The target is Cupin, from Bacillaceae.

Target sequence: MTKVTKNNVLDANYVNSDSLPWIPTGMGSMEMKVCKVNPITGQFVVLVRYPADGSPVPSHRHHGTVIVYTVSGKWGYKEDNWISGPGDVVYEPACSTHTPINYPEFGEVVTFVIIDGALEILDEQGQTLYILNAEAAINMYQQYCQTTGTVPVDVTQF

Starting binder sequence: GELERRAERRRMMYAFFAAILKGQTDEQLIRMAKYYLKIAKDNTKNPEARDYAYAFYDAVVEYLEDNRGVDVDFLRRR

This is the structural model for those sequences.
């Protein structure tokens, strides 16, 4: 009897996020946990935290859709008139540009984020600083683990 | 101390941020360095934010010198 389908793409894939490191993103002191990366579609799934310290977060452009669920704290965008808090859902269309705001009086912001495509990080003049896409997320996570002596989880396994 | 904490943060930033730096052009890297340097030198910003910016700046400058052979003295004279 051959072993069948233990790593079948139809199987649920579980990740214990407590076992994942927070890694810097280059966007102020914002950090992310790389939970899942689909290398076929370029979708990646992260937890993000904004410290309640007023650190500047650069503007960014989404090249695909982004869905954000707020776990804790409150945040928003300079370009919008809403504030997202725990339990709220934000749907961000492709090609939108956003400049994050956090509200330190409500503590650290933690969000769960599904990202289709890439984030283009912008300077104050709107010129590209760098791209954060699925490949970058995988490489940053793996490099962080190498540097810290952490055994990485295969975040591309579905 | 403070000097050692900053040095450790810089090493950590270089190690994992290098994945992003590898994909950039020299022009983009110089733009990144200028961006982070401006934040690091801004006395109106939160000290931890300035330390992060300095760590990112150091990582970008080191990458330019070590991997691209770019002379970055013009950034260091400020």
């Amino acid at each position: 009897m051959t072993k069948v389908t233990k790593n079948n793409v139809l199987d649920a894939n579980y990740v214990n996020s407590d076992s994942l490191p927070w890694i810097p993103t280059g966007m102020g002191s914002m950090e992310m946990k790389v939970c899942k990366v689909n290398p076929i579609t370029g979708q990646f799934v992260v937890l993000v935290r904004y410290p309640a310290d007023g650190s500047p977060v650069p503007s960014h452009r989404h090249h695909g859709t982004v869905i954000v669920y707020t776990v804790s704290g409150k945040w928003g965008y300079k370009e919008d008139n809403w504030i997202s808090g725990p339990g709220d859902v934000v749907y961000e269309p492709a090609c939108s540009t956003h400049t994050p705001i956090n509200y330190p009086e409500f503590g650290e912001v933690v969000t769960f984020v599904i990202i289709d495509g890439a984030l283009e990080i912008l300077d104050e003049q709107g010129q590209t600083l760098y791209i954060l896409n699925a490949e970058a997320a995988i490489n940053m996570y793996q490099q962080y683990c190498q540097t810290t002596g952490t055994v990485p989880v295969d975040v591309t396994q579905f | 101390g403070e000097l050692e904490r900053r040095a450790e943060r810089r090493r950590m930033m270089y190690a994992f941020f290098a994945a992003i730096l590898k994909g950039q052009t020299d022009e983009q890297l110089i733009r990144m360095a200028k961006y982070y340097l401006k934040i690091a030198k801004d006395n109106t910003k939160n000290p931890e934010a300035r330390d992060y910016a300095y760590a990112f700046y150091d990582a970008v400058v080191e990458y330019l010198e070590d991997n691209r052979g770019v002379d970055v003295d013009f950034l260091r004279r400020r």

Every structure and binding outcome described here was computed, and none was measured.

## Candidate 1: F16Y, E48Q

The binder mutations F16Y and E48Q gave a predicted tie with the starting design. Y16 kept the phenylalanine's contacts with target P24, M140 and Y144, traded Q143 for I23, and hydrogen-bonded to the P24 backbone. Q48 added a hydrogen bond to the target's S29 backbone. Small contacts elsewhere disappeared, perhaps offsetting these gains, and the starting design remained the current lead.

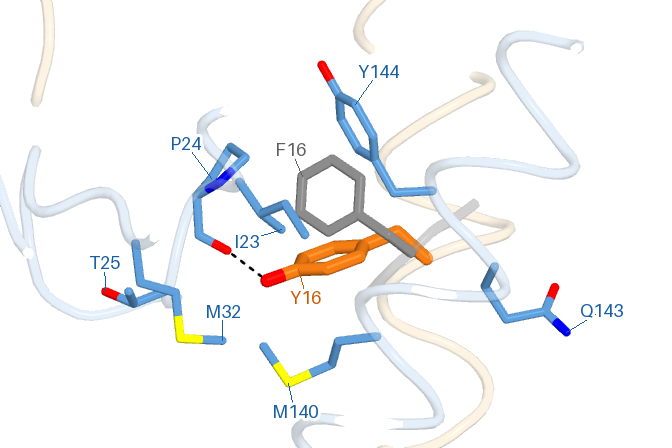
F16Y beside target P24, M140 and Y144, with the old side chain gray, the new one orange and target residues blue. Each close-up shows one of several predicted models, with close polar atoms joined by dashes; the text counts only contacts that most of the models share.

## Candidate 2: E8R, F16V

The E8R/F16V variant was predicted to bind far better and became the current lead. Position 8 made no lasting target contact with either side chain. V16, in the first helix, retained target M140 and Y144 but released P24 and Q143, while neighboring F17 gained P24, T25 and M140. Removing one ring may have let the next settle in, although a contribution from E8R could not be excluded.

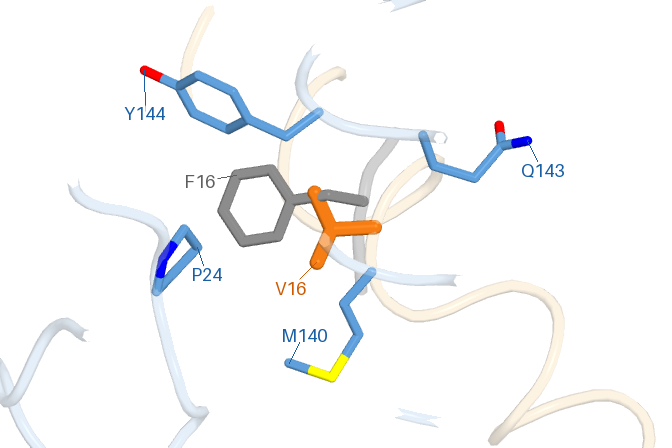
F16V with target P24, M140, Q143 and Y144.

## Candidate 3: E48R, F56V

Introducing E48R and F56V into the third helix lowered the predicted affinity, and both were dropped. R48 reached target P51, but V56 only grazed G26, where the phenylalanine had rested against both G26 and Y130. Binder F17 also lost Y130 and M140. A loosening of this hydrophobic cluster was a plausible cause, though the charge reversal may have contributed.

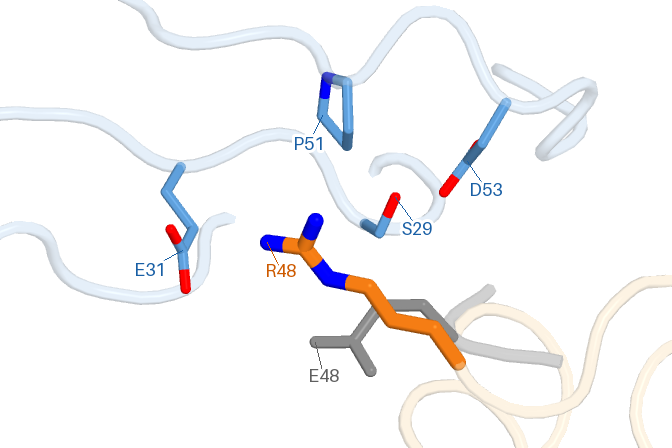
E48R with target S29, E31, P51 and D53.

## Candidate 4: I20T, A49I

With I20T and A49I, the predicted advantage stayed with the current lead. The smaller, more polar T20 kept target Y130 but no longer reached A136. I49 touched target G28, S29 and S55, where alanine had only brushed S29, and binder F56 lost G26. Extra bulk against this target loop evidently brought no net benefit alongside a thinner contact at position 20.

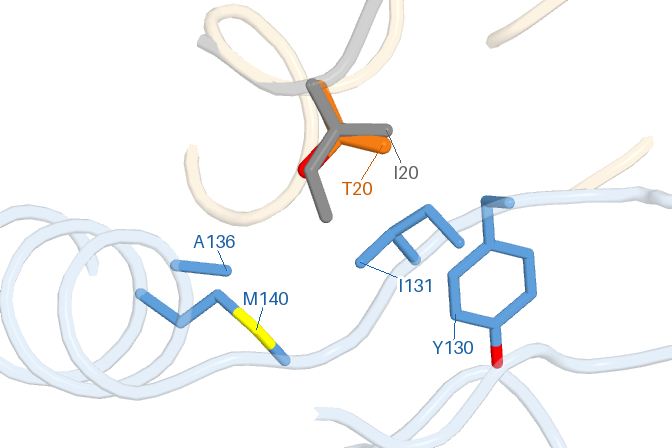
I20T with target Y130, I131, A136 and M140.

## Candidate 5: V16I, R31V

The V16I/R31V variant was expected to bind about as well as the current lead and was not adopted. I16 added target P24 to its contacts as binder F17 lost it. V31, in the second helix, gave up the arginine's hydrogen bonds to target Q127 and the T128 backbone. Those bonds therefore seemed dispensable, unless the isoleucine compensated for them.

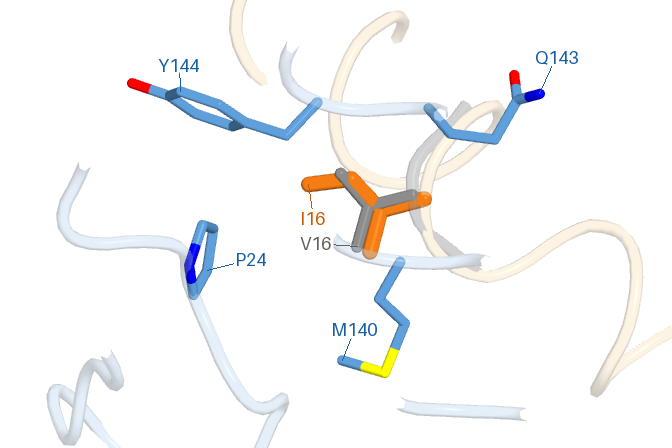
V16I with target P24, M140, Q143 and Y144.

## Candidate 6: Y52K, A55I

Introducing Y52K and A55I reduced the modelled affinity, leaving the current lead in place. Y52 had lain against target P24, S29 and E31 and hydrogen-bonded to E31. The lysine bonded to S29 and formed a salt bridge with D53, but abandoned P24 and E31. Position 55 stayed clear of the target, so the likelier explanation was that a flexible, charged chain could not replace the ring.

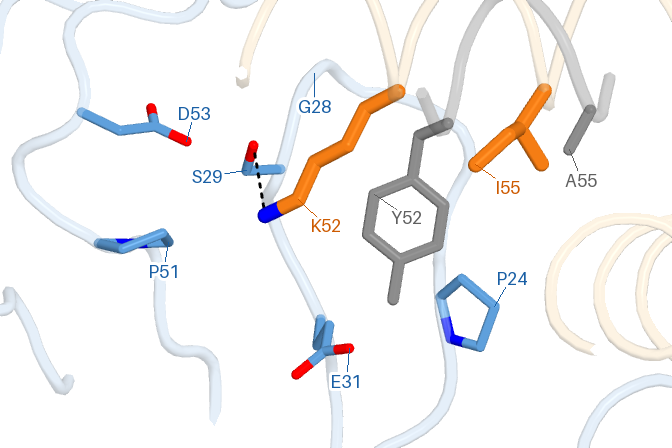
Y52K and A55I with target P24, S29, E31 and D53.

## Candidate 7: F17N, R31H

Set against F17N and R31H, the current lead held a large predicted advantage. F17 had touched target P24, T25, G26, Y130 and M140, whereas the small, polar N17 made no lasting contact. H31 exchanged the arginine's hydrogen bonds for one to target D123. Since candidate 5 had tolerated losing that arginine, the missing phenyl ring was the stronger suspect.

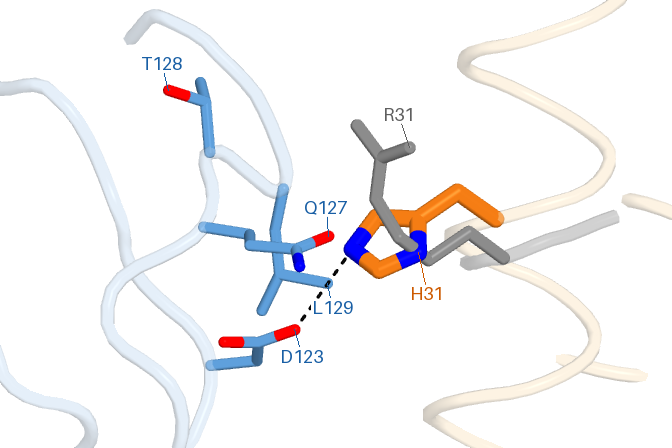
R31H with target D123, Q127, T128 and L129.

## Candidate 8: F17R, Y52H

The F17R/Y52H variant was predicted to bind far worse and was discarded. Its position on the target was too uncertain for contacts to be assigned. Both original rings had met target P24, and placing a charge at the largely nonpolar site of F17 while shortening residue 52 may have undermined that shared footing.

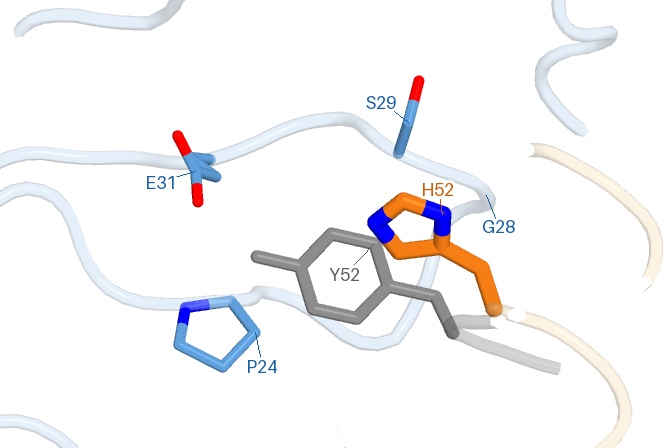
Y52H with target P24, G28, S29 and E31.

## Candidate 9: F17Y, K45R

Introducing F17Y and K45R sharply lowered the predicted affinity, and neither was kept. Y17 hydrogen-bonded to the target's G26 backbone and stayed beside T25, but lost P24, Y130 and M140. In the binder's loop, R45 gained target P56. Accommodating the hydroxyl may have drawn the ring away from its hydrophobic partners, at a cost the new bond did not repay.

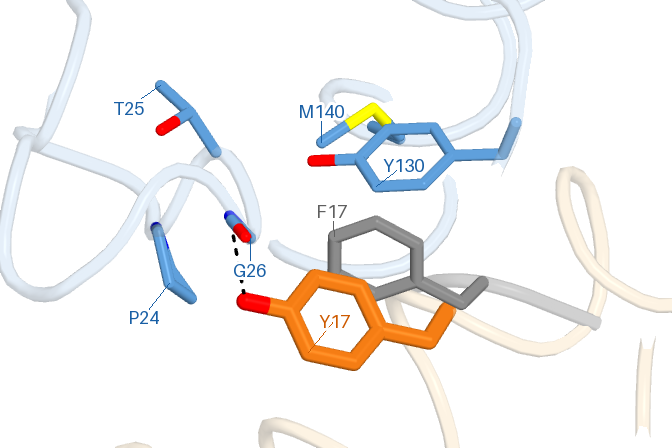
F17Y with target P24, T25, G26, Y130 and M140.

## Candidate 10: A19G, K45Y

A19G with K45Y won the predicted comparison, and this variant became the current lead. G19 retained little of the alanine's contact with target N139. Y45 lay against target P56, whereas lysine had only skimmed S55, and binder N46 gained hydrogen bonds with S29 and S55. Aromatic rings pair well with proline, so tyrosine may have steadied the loop, though the glycine's share was unresolved.

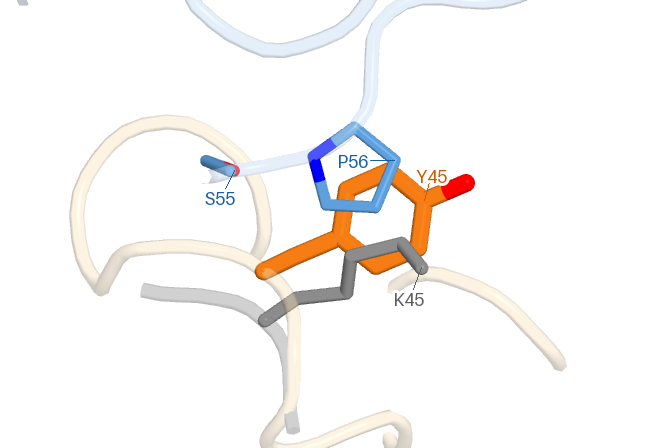
K45Y with target S55 and P56.

## Candidate 11: M32F, A49L

The M32F/A49L variant was expected to bind far worse than the current lead. F32, in the second helix, added target L129 to the methionine's contact with Y130. L49 kept target S29 but traded G28 for S55, and binder N46 lost its hydrogen bonds with S29 and S55 and its packing against D53. The leucine may have crowded the neighboring loop out of position.

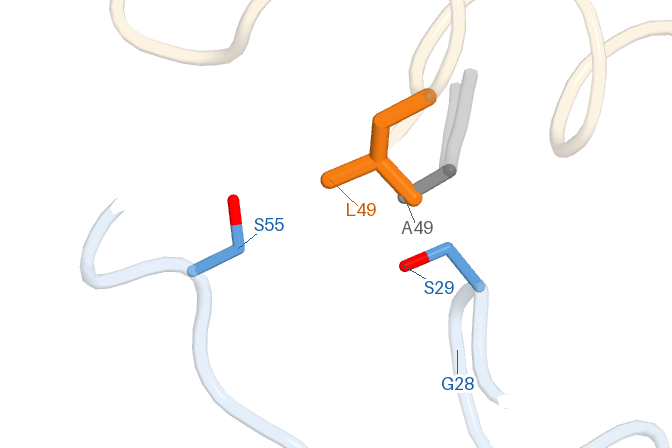
A49L with target G28, S29 and S55.

## Candidate 12: I39N, A49L

Introducing I39N with A49L weakened predicted binding, so the current lead stood. Neither residue at position 39 held a target contact. L49 met target G28 and S55, and binder N46 again lost its bond to S29. The recurrence supported crowding at position 49, while the milder loss hinted that M32F had added a penalty in candidate 11.

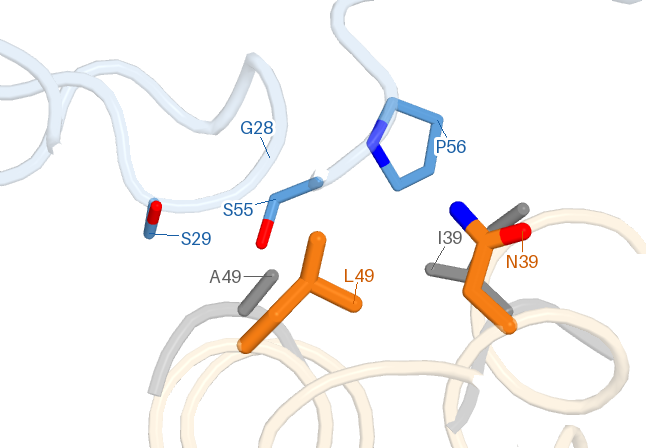
A49L and I39N with target G28, S29, S55 and P56.

## Candidate 13: A15E, I20L

Between the A15E/I20L variant and the current lead, prediction favored the lead. Position 15 remained at the fringe of target Q143 and T147, and L20 preserved the contacts with Y130 and A136. However, binder F17 lost Y130, and binder Q24 lost its hydrogen bond to the target's L129 backbone. Leucine's different branching may have unsettled its neighbors.

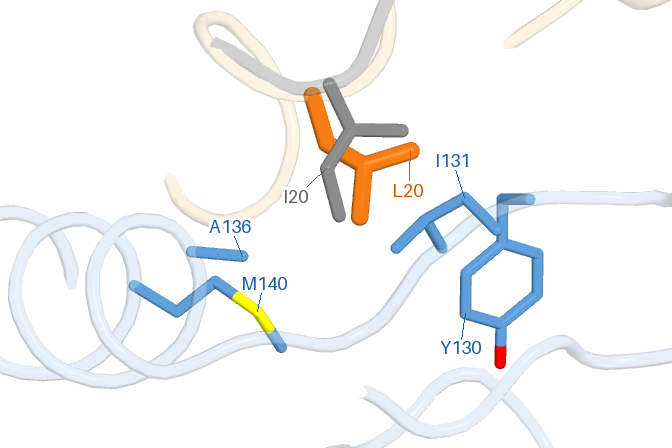
I20L with target Y130, I131, A136 and M140.

## Candidate 14: Y45W, F56L

The Y45W/F56L variant was predicted to bind about equally well, and the current lead was retained. W45 kept target P56 and extended to G28 and P58, without net gain. Position 56 only grazed target G26 before and after. Both sites appeared to tolerate another large hydrophobic residue, although opposing effects could have cancelled.

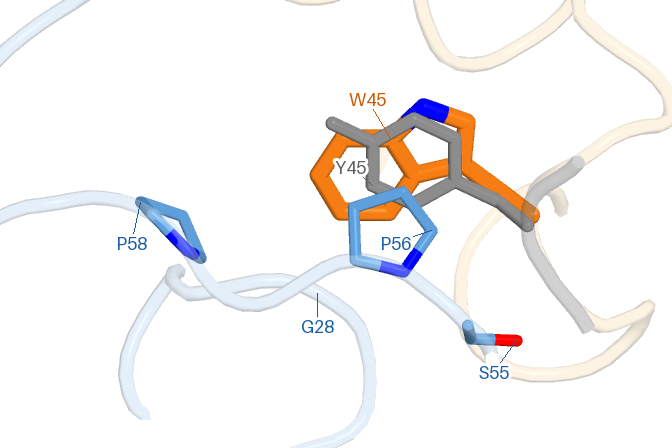
Y45W with target G28, S55, P56 and P58.

## Candidate 15: F17W, Y36Q

Introducing F17W and Y36Q caused a large fall in computed affinity, and both were set aside. W17 kept the phenylalanine's partners except target P24. Q36 preserved the hydrogen bond to the target's G26 backbone but lost the tyrosine's packing there. These modest changes did not fully explain the drop, though a poorer fit around the target's P24–G26 loop was plausible.

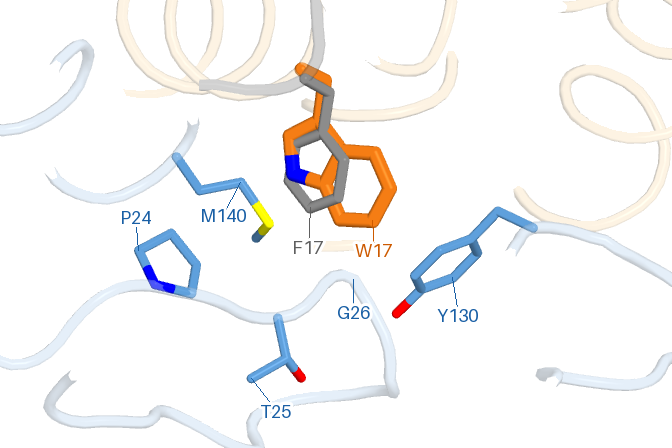
F17W with target P24, T25, G26, Y130 and M140.

## Candidate 16: I20L, E48A

Against I20L and E48A, the predicted advantage went to the current lead. A48 removed a negative charge near target E31 but gave up most of the contact with S29. L20 lost target A136, and binder F17 again lost Y130. Seeing this with a different partner mutation strengthened the inference that isoleucine's shape mattered.

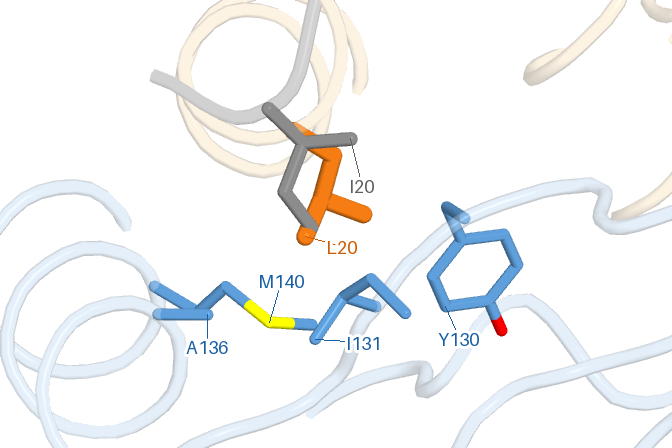
I20L with target Y130, I131, A136 and M140.

## Candidate 17: Y45F, N46K

The Y45F/N46K variant was expected to bind worse and was not kept. F45 still lay against target P56. K46 touched target D53 without forming a salt bridge, and the hydrogen bonds that N46 had made with S29, D53 and S55 vanished. With the ring contact preserved, the loss of this polar network was the likelier cause.

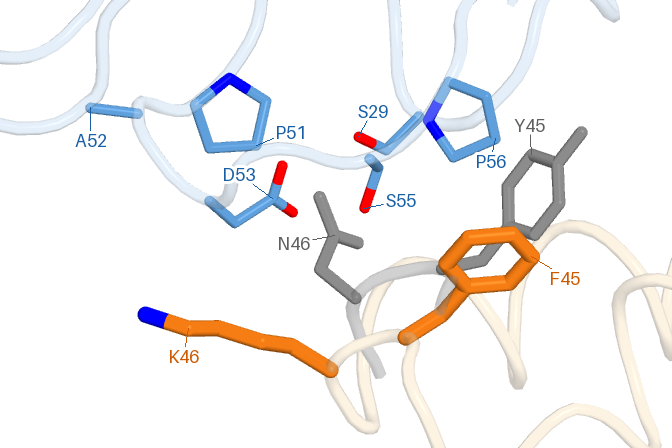
N46K and Y45F with target S29, D53, S55 and P56.

## What the predictions favored

The best design was candidate 10, which carried E8R, F16V, A19G and K45Y. It had a confidently modelled interface and was predicted to bind far better than the starting design.

Final binder sequence: GELERRARRRRMMYAVFAGILKGQTDEQLIRMAKYYLKIAKDNTYNPEARDYAYAFYDAVVEYLEDNRGVDVDFLRRR

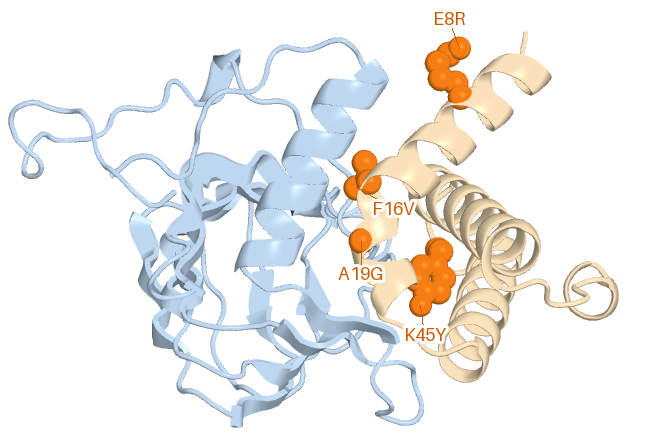
The final complex, with the target pale blue, the binder pale orange and side chains that differ from the start as orange spheres.

Because mutations came in pairs, preferences at single positions remained inferences. The predictions favored a hydrophobic center, with binder F17 spanning target P24–G26, Y130 and M140. Every candidate replacing that phenylalanine fared far worse, even with another aromatic. Beside it, they favored valine or isoleucine at position 16, against target M140 and Y144, and isoleucine at 20, against Y130 and A136.

Along the target's loops, they favored tyrosines at binder positions 36 and 52, which combined packing with hydrogen bonds to G26 and E31 respectively. They also favored a ring at 45 against target P56, asparagine at 46 bonding to S29, D53 and S55, and a small alanine at 49. Positions 31 and 56 appeared more forgiving. The changes to avoid were added bulk at 49, leucine or threonine at 20, and the exchange of a well-seated ring or amide for a long, charged side chain.